Changing a minibinder against an HTH iclR-type domain-containing protein

The binder covers a largely hydrophobic surface, edged with charged side chains, formed by helices and loops near the C-terminal end of the target, an HTH iclR-type domain-containing protein from a Clostridiales bacterium.

Target sequence: MGDPISLTASQIRYLLTMKDLDHEGIGVRGIKVASALGFSRPSVHTMLNTFREMGLIRKDDYGIARFTDLGLEIVTRYSCYYQSLIRVLAAYFPPDEHLQAAVYAFMAEIPENRLKALACGYQKAAQRPN

Starting binder, 65 residues: PLPRLPAVRDADELRRYGKRALAFLRDDDIPPDDELDEDELEDLIEAAMYLFAYIYSRIRRRRAA

Backbone model:
């Protein structure tokens, strides 16, 4: 019982994008998420409501979405996993949208404890000089 | 050293190895990451490479169609 939240590939893509847009801690508006992902505003609104119901974000009176403590903890862990995987896999595949989509799908298919083990193993390999 | 890409003969073999790798990676009997030894970690990495190759090939095929 490491993590009670299960994330789809689309949810991972959204959360990591939101983290990138919000690395200063100010929060993100749905319109910025929609622009960054190329999705419609209604689709983004639906996904943000899902994240709010999951306890990952909260919205203020001005519609700005901010990560909760739980959301920030999860997205920070998943960002680390993503970066570890993409860095290794970019040695084998062009670093394009297909690679990104495959990493999101991969991360959604396996339990988080396996993602953590893989990320740790890859991080150790990446720390070695050539 | 970096992990190897799987050497598979065709799409059917990749699908079979990818699905087997998925079952392995989801197996609850595998210890948590803080209990894995180096051999177990290498098995995990190999399975991950098979599964990733399968997922990637499916994404490329869908985009090409």
């Amino acid at each position: 019982m490491g993590d009670p939240i299960s994330l789809t590939a689309s949810q991972i893509r959204y959360l990591l994008t939101m983290k990138d847009l919000d690395h200063e801690g100010i929060g993100v508006r749905g319109i910025k998420v929609a622009s960054a992902l190329g999705f419609s505003r209604p689709s983004v609104h639906t996904m943000l409501n899902t994240f709010r119901e999951m306890g990952l974000i909260r919205k203020d009176d001005y519609g700005i979405a901010r990560f909760t403590d739980l959301g920030l903890e999860i997205v920070t862990r998943y960002s680390c996993y993503y970066q570890s995987l993409i860095r290794v896999l970019a040695a084998y595949f062009p670093p394009d949208e297909h690679l990104q989509a495959a990493v999101y799908a991969f991360m959604a298919e396996i339990p988080e404890n396996r993602l953590k083990a893989l990320a740790c193993g890859y991080q150790k390999a990446a720390q070695r000089p050539n | 050293p970096l992990p190897r890409l799987p050497a598979v003969r065709d799409a059917d073999e990749l699908r079979r190895y990818g699905k087997r790798a998925l079952a392995f990676l989801r197996d609850d009997d595998i210890p948590p990451d803080d209990e894995l030894d180096e051999d177990e970690l290498e098995d995990l990495i190999e399975a991950a490479m098979y599964l990733f190759a399968y997922i990637y090939s499916r994404i490329r095929r869908r985009r090409a169609a």

The binder's second helix lies across target residues that include L89, F93, F106, L118 and Y122. Its first helix and the following loop meet target E109, I110 and R114. Every structure here is predicted, and every statement about binding derives from those models, not from measurement.

Each step alters the parent, the best design so far. Changed residues always belong to the binder, and the partners they touch belong to the target.

Step 1. A48V and Y56F alter the second helix, where A48 rests on F106 and L118, and Y56 on F93, H98, L99 and A102. The pair is expected to reduce affinity greatly, and the starting design remains the parent. The binder can no longer be placed reliably, so there are no contacts to interpret. Branched valine may crowd the interface, or the tyrosine hydroxyl may matter.

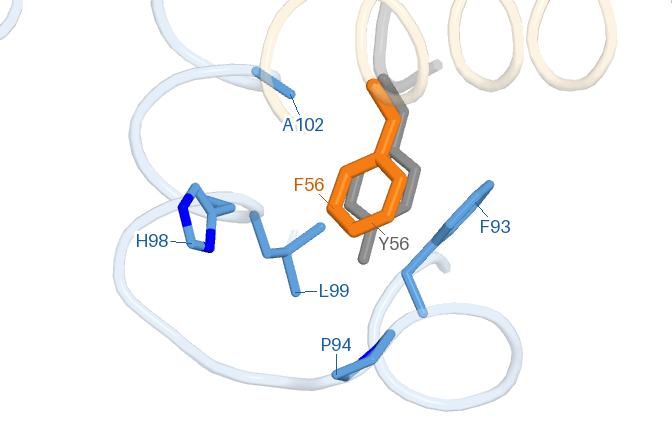
Y56F beside target F93, H98, L99 and A102, with the old side chain gray, the new one orange and target residues blue. Only one of the repeated predictions is pictured each time, with dashes for its possible hydrogen bonds; a bond that most other predictions lack is treated as absent in the text.

Step 2. L25W replaces a first-helix leucine that touches I110, and I30E a loop isoleucine lying against R114. Both original residues make backbone hydrogen bonds with R114. Predicted affinity falls sharply, and neither change is kept. W25 leans on R114 instead of I110, E30 has no lasting partner, and binder L22 and R26 lose contacts with E109. The first helix appears to have been unseated.

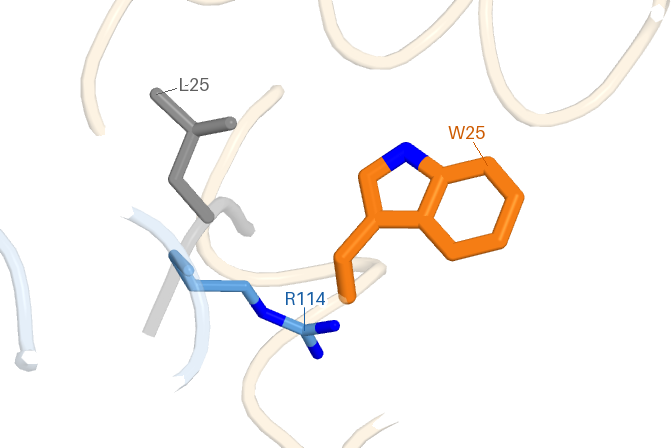
L25W near target R114, with the old binder superimposed on the new pose.

Step 3. A48V, facing F106 and L118, is now paired with I55V, at a second-helix position touching A102, A105 and F106. This is expected to reduce affinity severely, so the parent stands. Again no dependable binding arrangement emerges. Suspicion falls on the valine shared with step 1, although it is never tested alone.

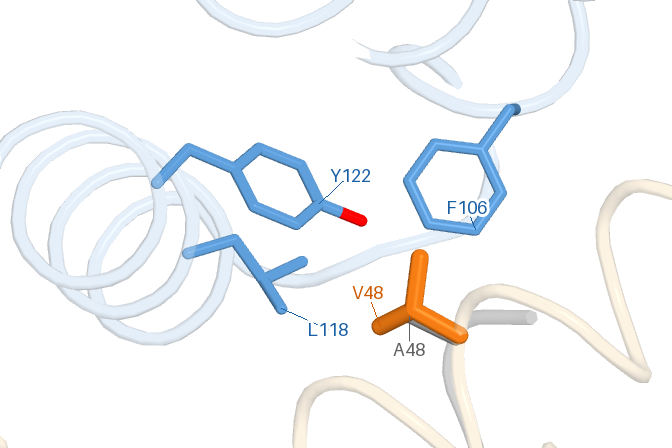
A48V with target F106, L118 and Y122.

Step 4. A48G removes the methyl group facing F106 and L118, while I59R replaces a second-helix contact with H98, A101 and A102. Together they are expected to enhance affinity, and this design becomes the parent. G48 only grazes the target, R59 retains A101 and A102, and binder I45 gains G121 and a backbone hydrogen bond with Y122. Less bulk at 48 may let the helix settle closer, consistent with the valine results, but arginine could also contribute.

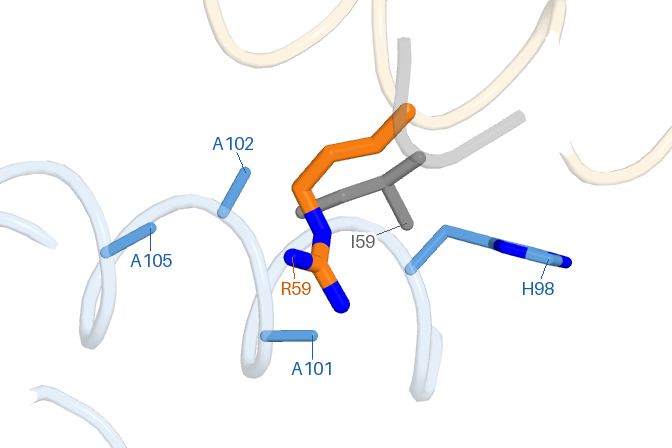
I59R with target H98, A101, A102 and A105.

Step 5. I30L, I45F and R63A come together. In the parent, I30 touches R114, while on the second helix I45 meets G121 and Y122, and R63 meets H98. Computed affinity rises, and all three are carried forward. L30 adds a backbone hydrogen bond with R114, F45 extends to L118, and A63 scarcely reaches H98. The ring may suit the space over G121, which has no side chain, though its contribution is not isolated.

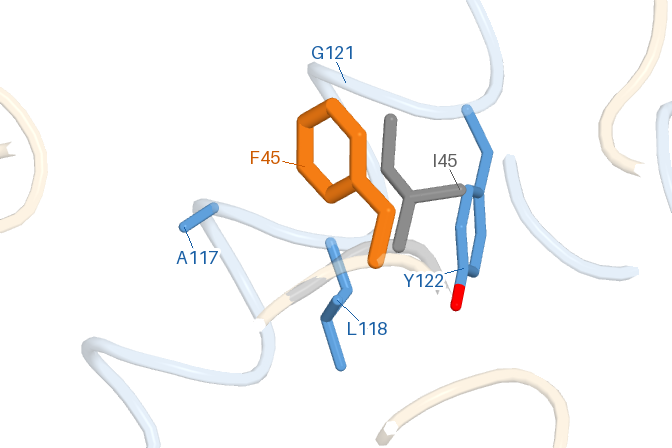
I45F with target A117, L118, G121 and Y122.

Step 6. R4Y changes an N-terminal loop residue with no consistent partner, and L25D the leucine against I110. A large reduction in affinity is expected, and both are dropped. Y4 finds no partner either. D25 forms a salt bridge with R114 but leaves I110, suggesting that a charge pair cannot repay the lost hydrophobic packing here.

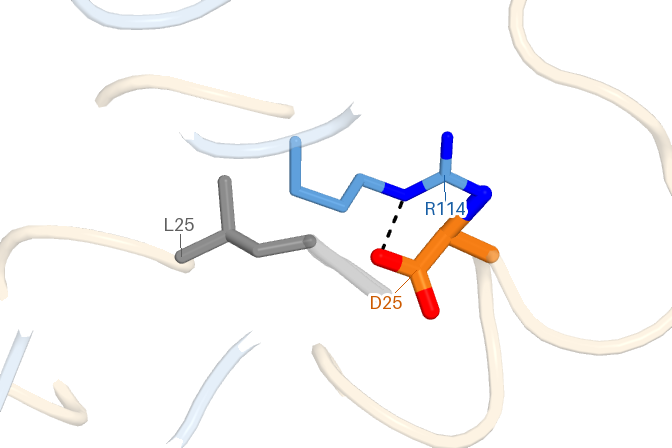
L25D near target R114, with the old binder overlaid on the new pose.

Step 7. L25F alone replaces the same leucine on I110. It is expected to reduce affinity, so leucine stays. F25 retains I110 and adds R114 and L118, so lost contacts do not explain the result. The rigid ring may simply fit less comfortably, as may the tryptophan of step 2.

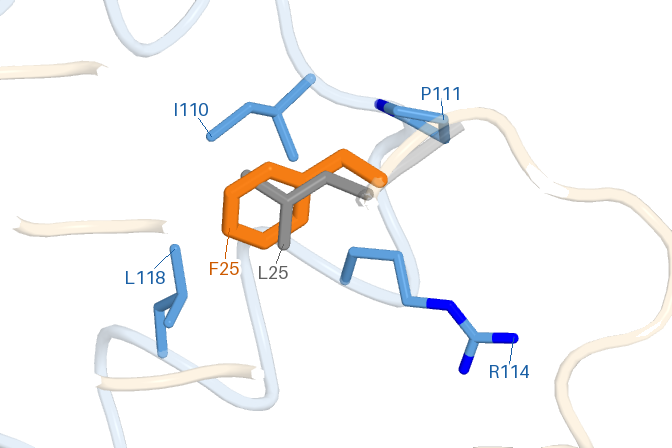
L25F among target I110, P111, R114 and L118.

Step 8. P32E and D37T alter the loop between the helices, at positions with no regular hold on the target. Predicted affinity is essentially unchanged, and the parent is retained. Neither new residue engages the target, which probably explains the indifference.

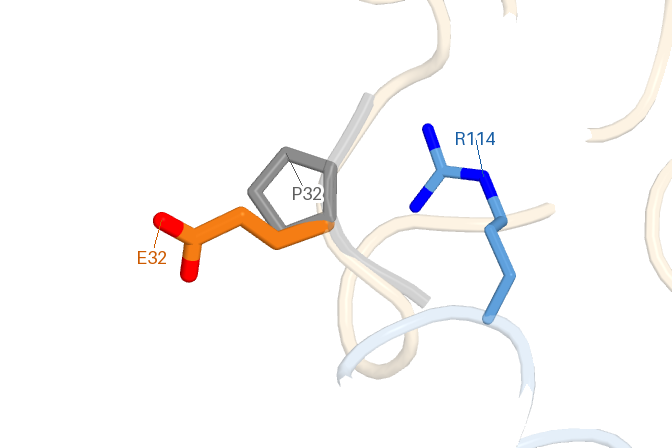
P32E near target R114.

Step 9. M49W and L51M fall in the middle of the second helix, where M49 contacts L89 and Y122, and L51 contacts F106. The combination is expected to reduce affinity markedly and is discarded. W49 adds V88 and Y92 and M51 adds E109, but binder L30 loses its backbone hydrogen bond with R114. Accommodating the bulky indole may shift the binder, though either change could be responsible.

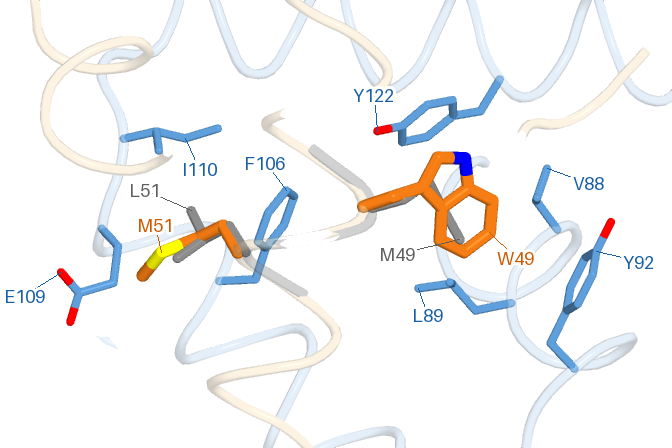
M49W and L51M with target V88, L89, Y92, F106, E109 and Y122.

Step 10. R26L, P31D and L51F are combined. First-helix R26 holds E109 through a salt bridge and a hydrogen bond to its backbone, loop residue P31 has a backbone hydrogen bond with R114, and L51 touches F106. Modelled affinity drops steeply, leaving the parent in place. L26 touches only P111, D31 hardly meets R114, and F51 spreads onto E109 and I110. The added packing probably cannot replace the lost polar bonds.

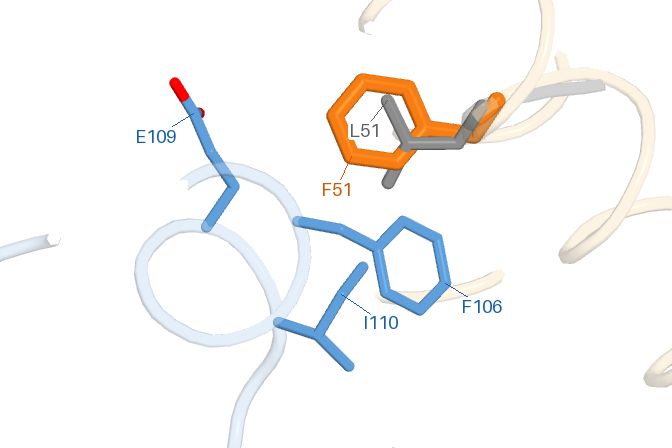
L51F with target F106, E109 and I110.

Step 11. L44F changes a second-helix leucine that touches L118. This is expected to enhance affinity, and it joins the parent. F44 spans R114, A117 and L118, while binder L25 gains L118 and a backbone hydrogen bond with R114. Here a single change earns the credit, probably because the flat ring covers more of the target helix and steadies neighbouring contacts.

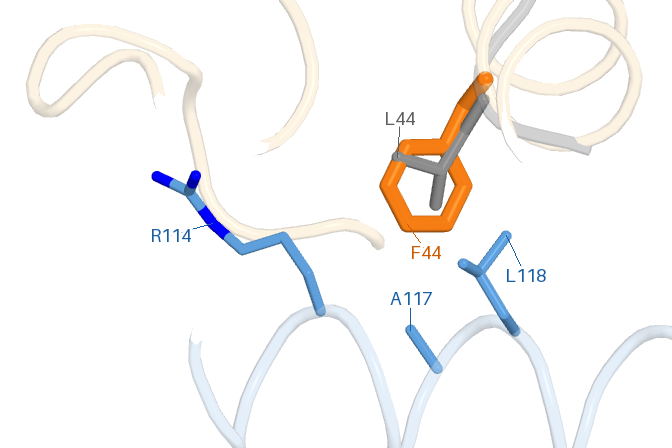
L44F against target R114, A117 and L118.

Step 12. D12A alters a first-helix residue without a stable contact, and D33V a loop residue resting on A117. Little change in affinity is expected, and neither is adopted. A12 remains unengaged and V33 still touches A117, suggesting that this contact does not depend on charge.

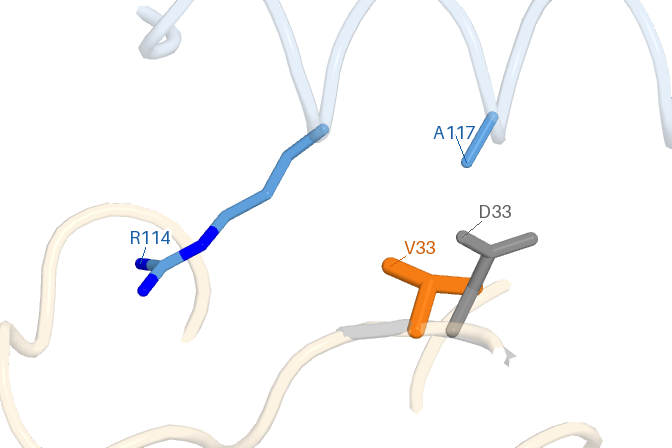
D33V near target R114 and A117.

Step 13. L22N, F52L and R59Y span both helices. L22 touches E109, F52 nestles among L89, F93, L99, A102, V103 and F106, and R59 meets A101 and A102. The set is expected to reduce affinity and is not kept. N22 gains a hydrogen bond with E109 and Y59 reaches H98, but L52 loses F93 and L99. An underfilled hydrophobic pocket is a plausible cause, although the other changes may share the blame.

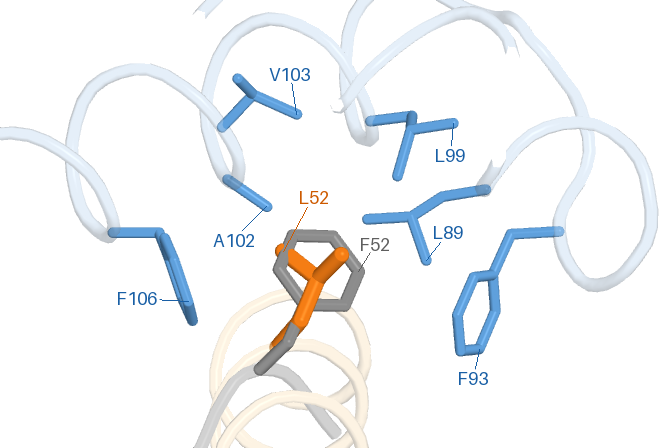
F52L among target L89, F93, L99, A102, V103 and F106.

Step 14. L36M changes a loop residue with no persistent target contact. Computed affinity stays about level, and so the parent stays too. Methionine also remains off the target, making this an apparently harmless exchange of similar side chains.

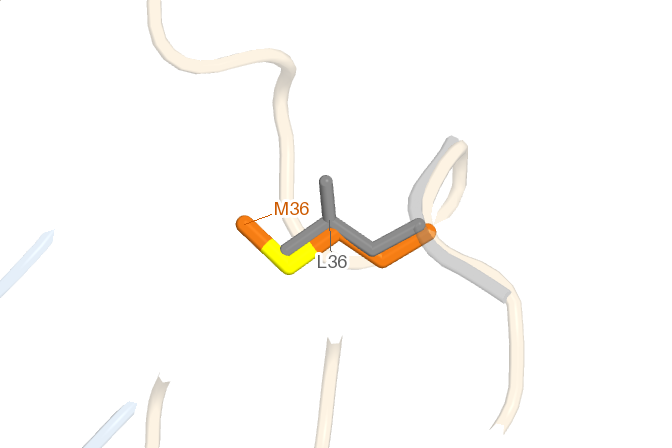
L36M, with no target residue near enough to draw.

Step 15. Y17F in the first helix and D39E in the second replace residues that have no steady partner. They are expected to leave affinity much as it is, and are set aside. Neither conservative replacement engages the target, and a new contact between binder I55 and target E109 brings no evident benefit.

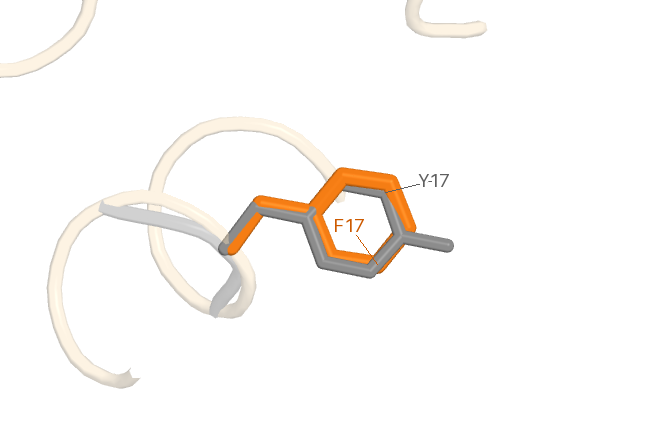
Y17F, with no target residue within drawing range.

Step 16. P32E is tried alone, at a loop position that still lacks a regular partner. No appreciable shift in affinity is predicted, so proline remains. E32 now forms a hydrogen bond with N113, but such a peripheral bond may gain little over bonding to water.

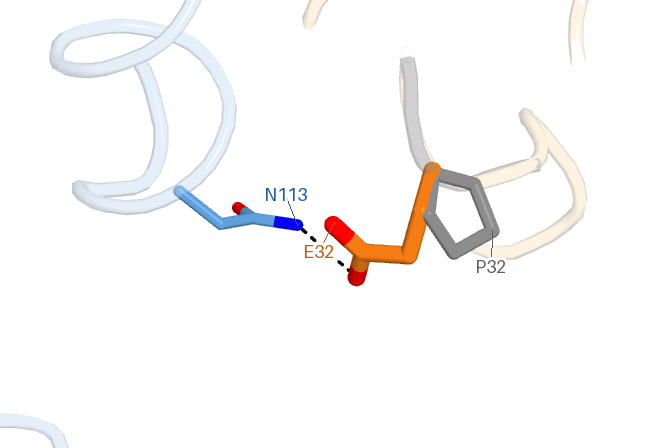
P32E with target N113.

Step 17. P3R, R26H and M49F alter separate regions. N-terminal P3 lies on V88 and Y122 and has a backbone hydrogen bond with Y92, R26 pairs with E109, and M49 contacts Y122. These changes are expected to reduce affinity drastically, and none is retained. R3 disengages, nearby binder P1, L2 and L5 lose contacts, and H26 keeps the hydrogen bond to E109 without the salt bridge. F49 reaches L89, Y92 and F93, but either fails to compensate or helps displace the N-terminal loop.

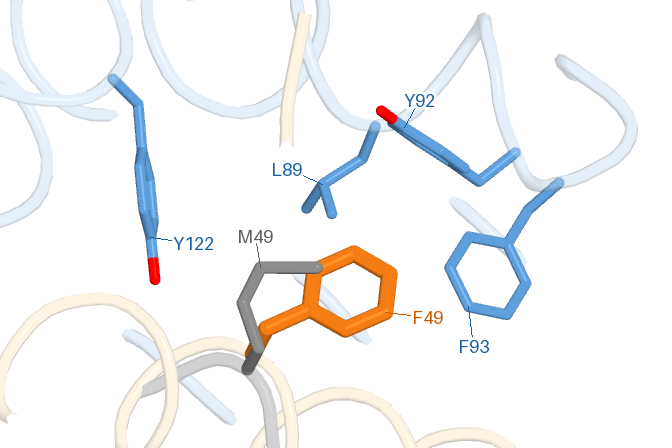
M49F with target L89, Y92, F93 and Y122.

Step 18. L2M changes an N-terminal residue touching A126, and S57Q a second-helix residue without a lasting contact. Expected affinity is about the same, and the parent is kept. M2 still touches A126 and Q57 stays unengaged, so the interface seems largely preserved, although binder P1 loses N130.

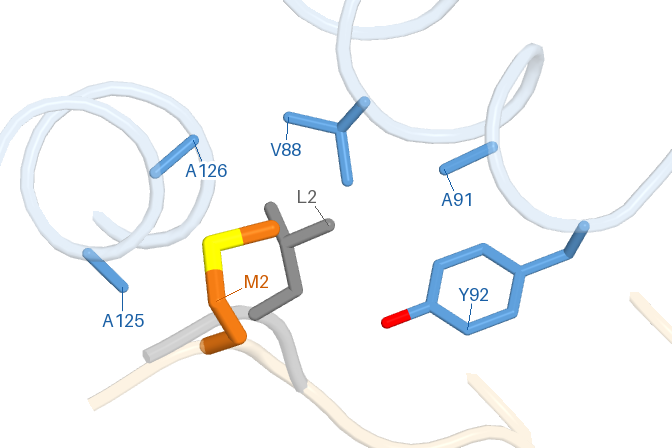
L2M near target V88, A91, Y92, A125 and A126.

The best design overall is the parent from step 11, carrying I30L, L44F, I45F, A48G, I59R and R63A. Together these are expected to enhance affinity greatly over the start, and the interface is predicted with confidence.

Final binder: PLPRLPAVRDADELRRYGKRALAFLRDDDLPPDDELDEDELEDFFEAGMYLFAYIYSRRRRRAAA

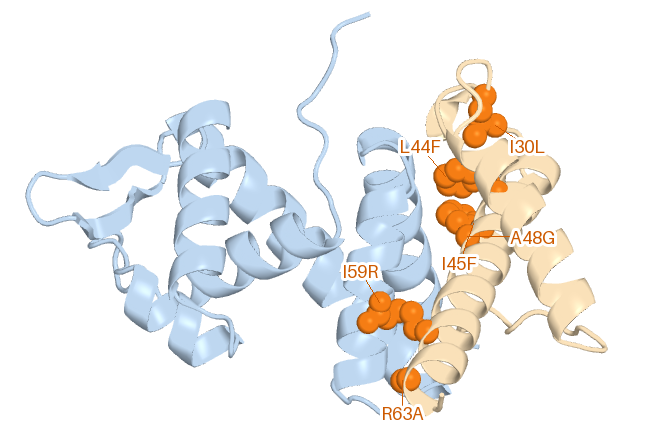
The final complex, with the target pale blue, the binder pale orange and side chains that differ from the start as orange spheres.

For this target, the predictions favor a hydrophobic second helix, with binder F52 filling the central pocket, flanked by L51, I55 and Y56. They favor phenylalanine at binder position 44, against target R114, A117 and L118. Binder F45, G48, L30, R59 and A63 are supported only in combination. Around this core, the favored designs keep binder L25 on target I110, binder R26 paired with target E109, binder P3 on target V88 and Y122, and backbone hydrogen bonds with target R114.

The predictions disfavor phenylalanine at binder position 25. With less certainty, since the changes come in groups, they also disfavor tryptophan or aspartate there, valine at 48, aromatic rings at 49, replacing leucine at 51 and shrinking 52. Changes off the interface do little, and extra contacts seem to help only where the side chain fits the available space.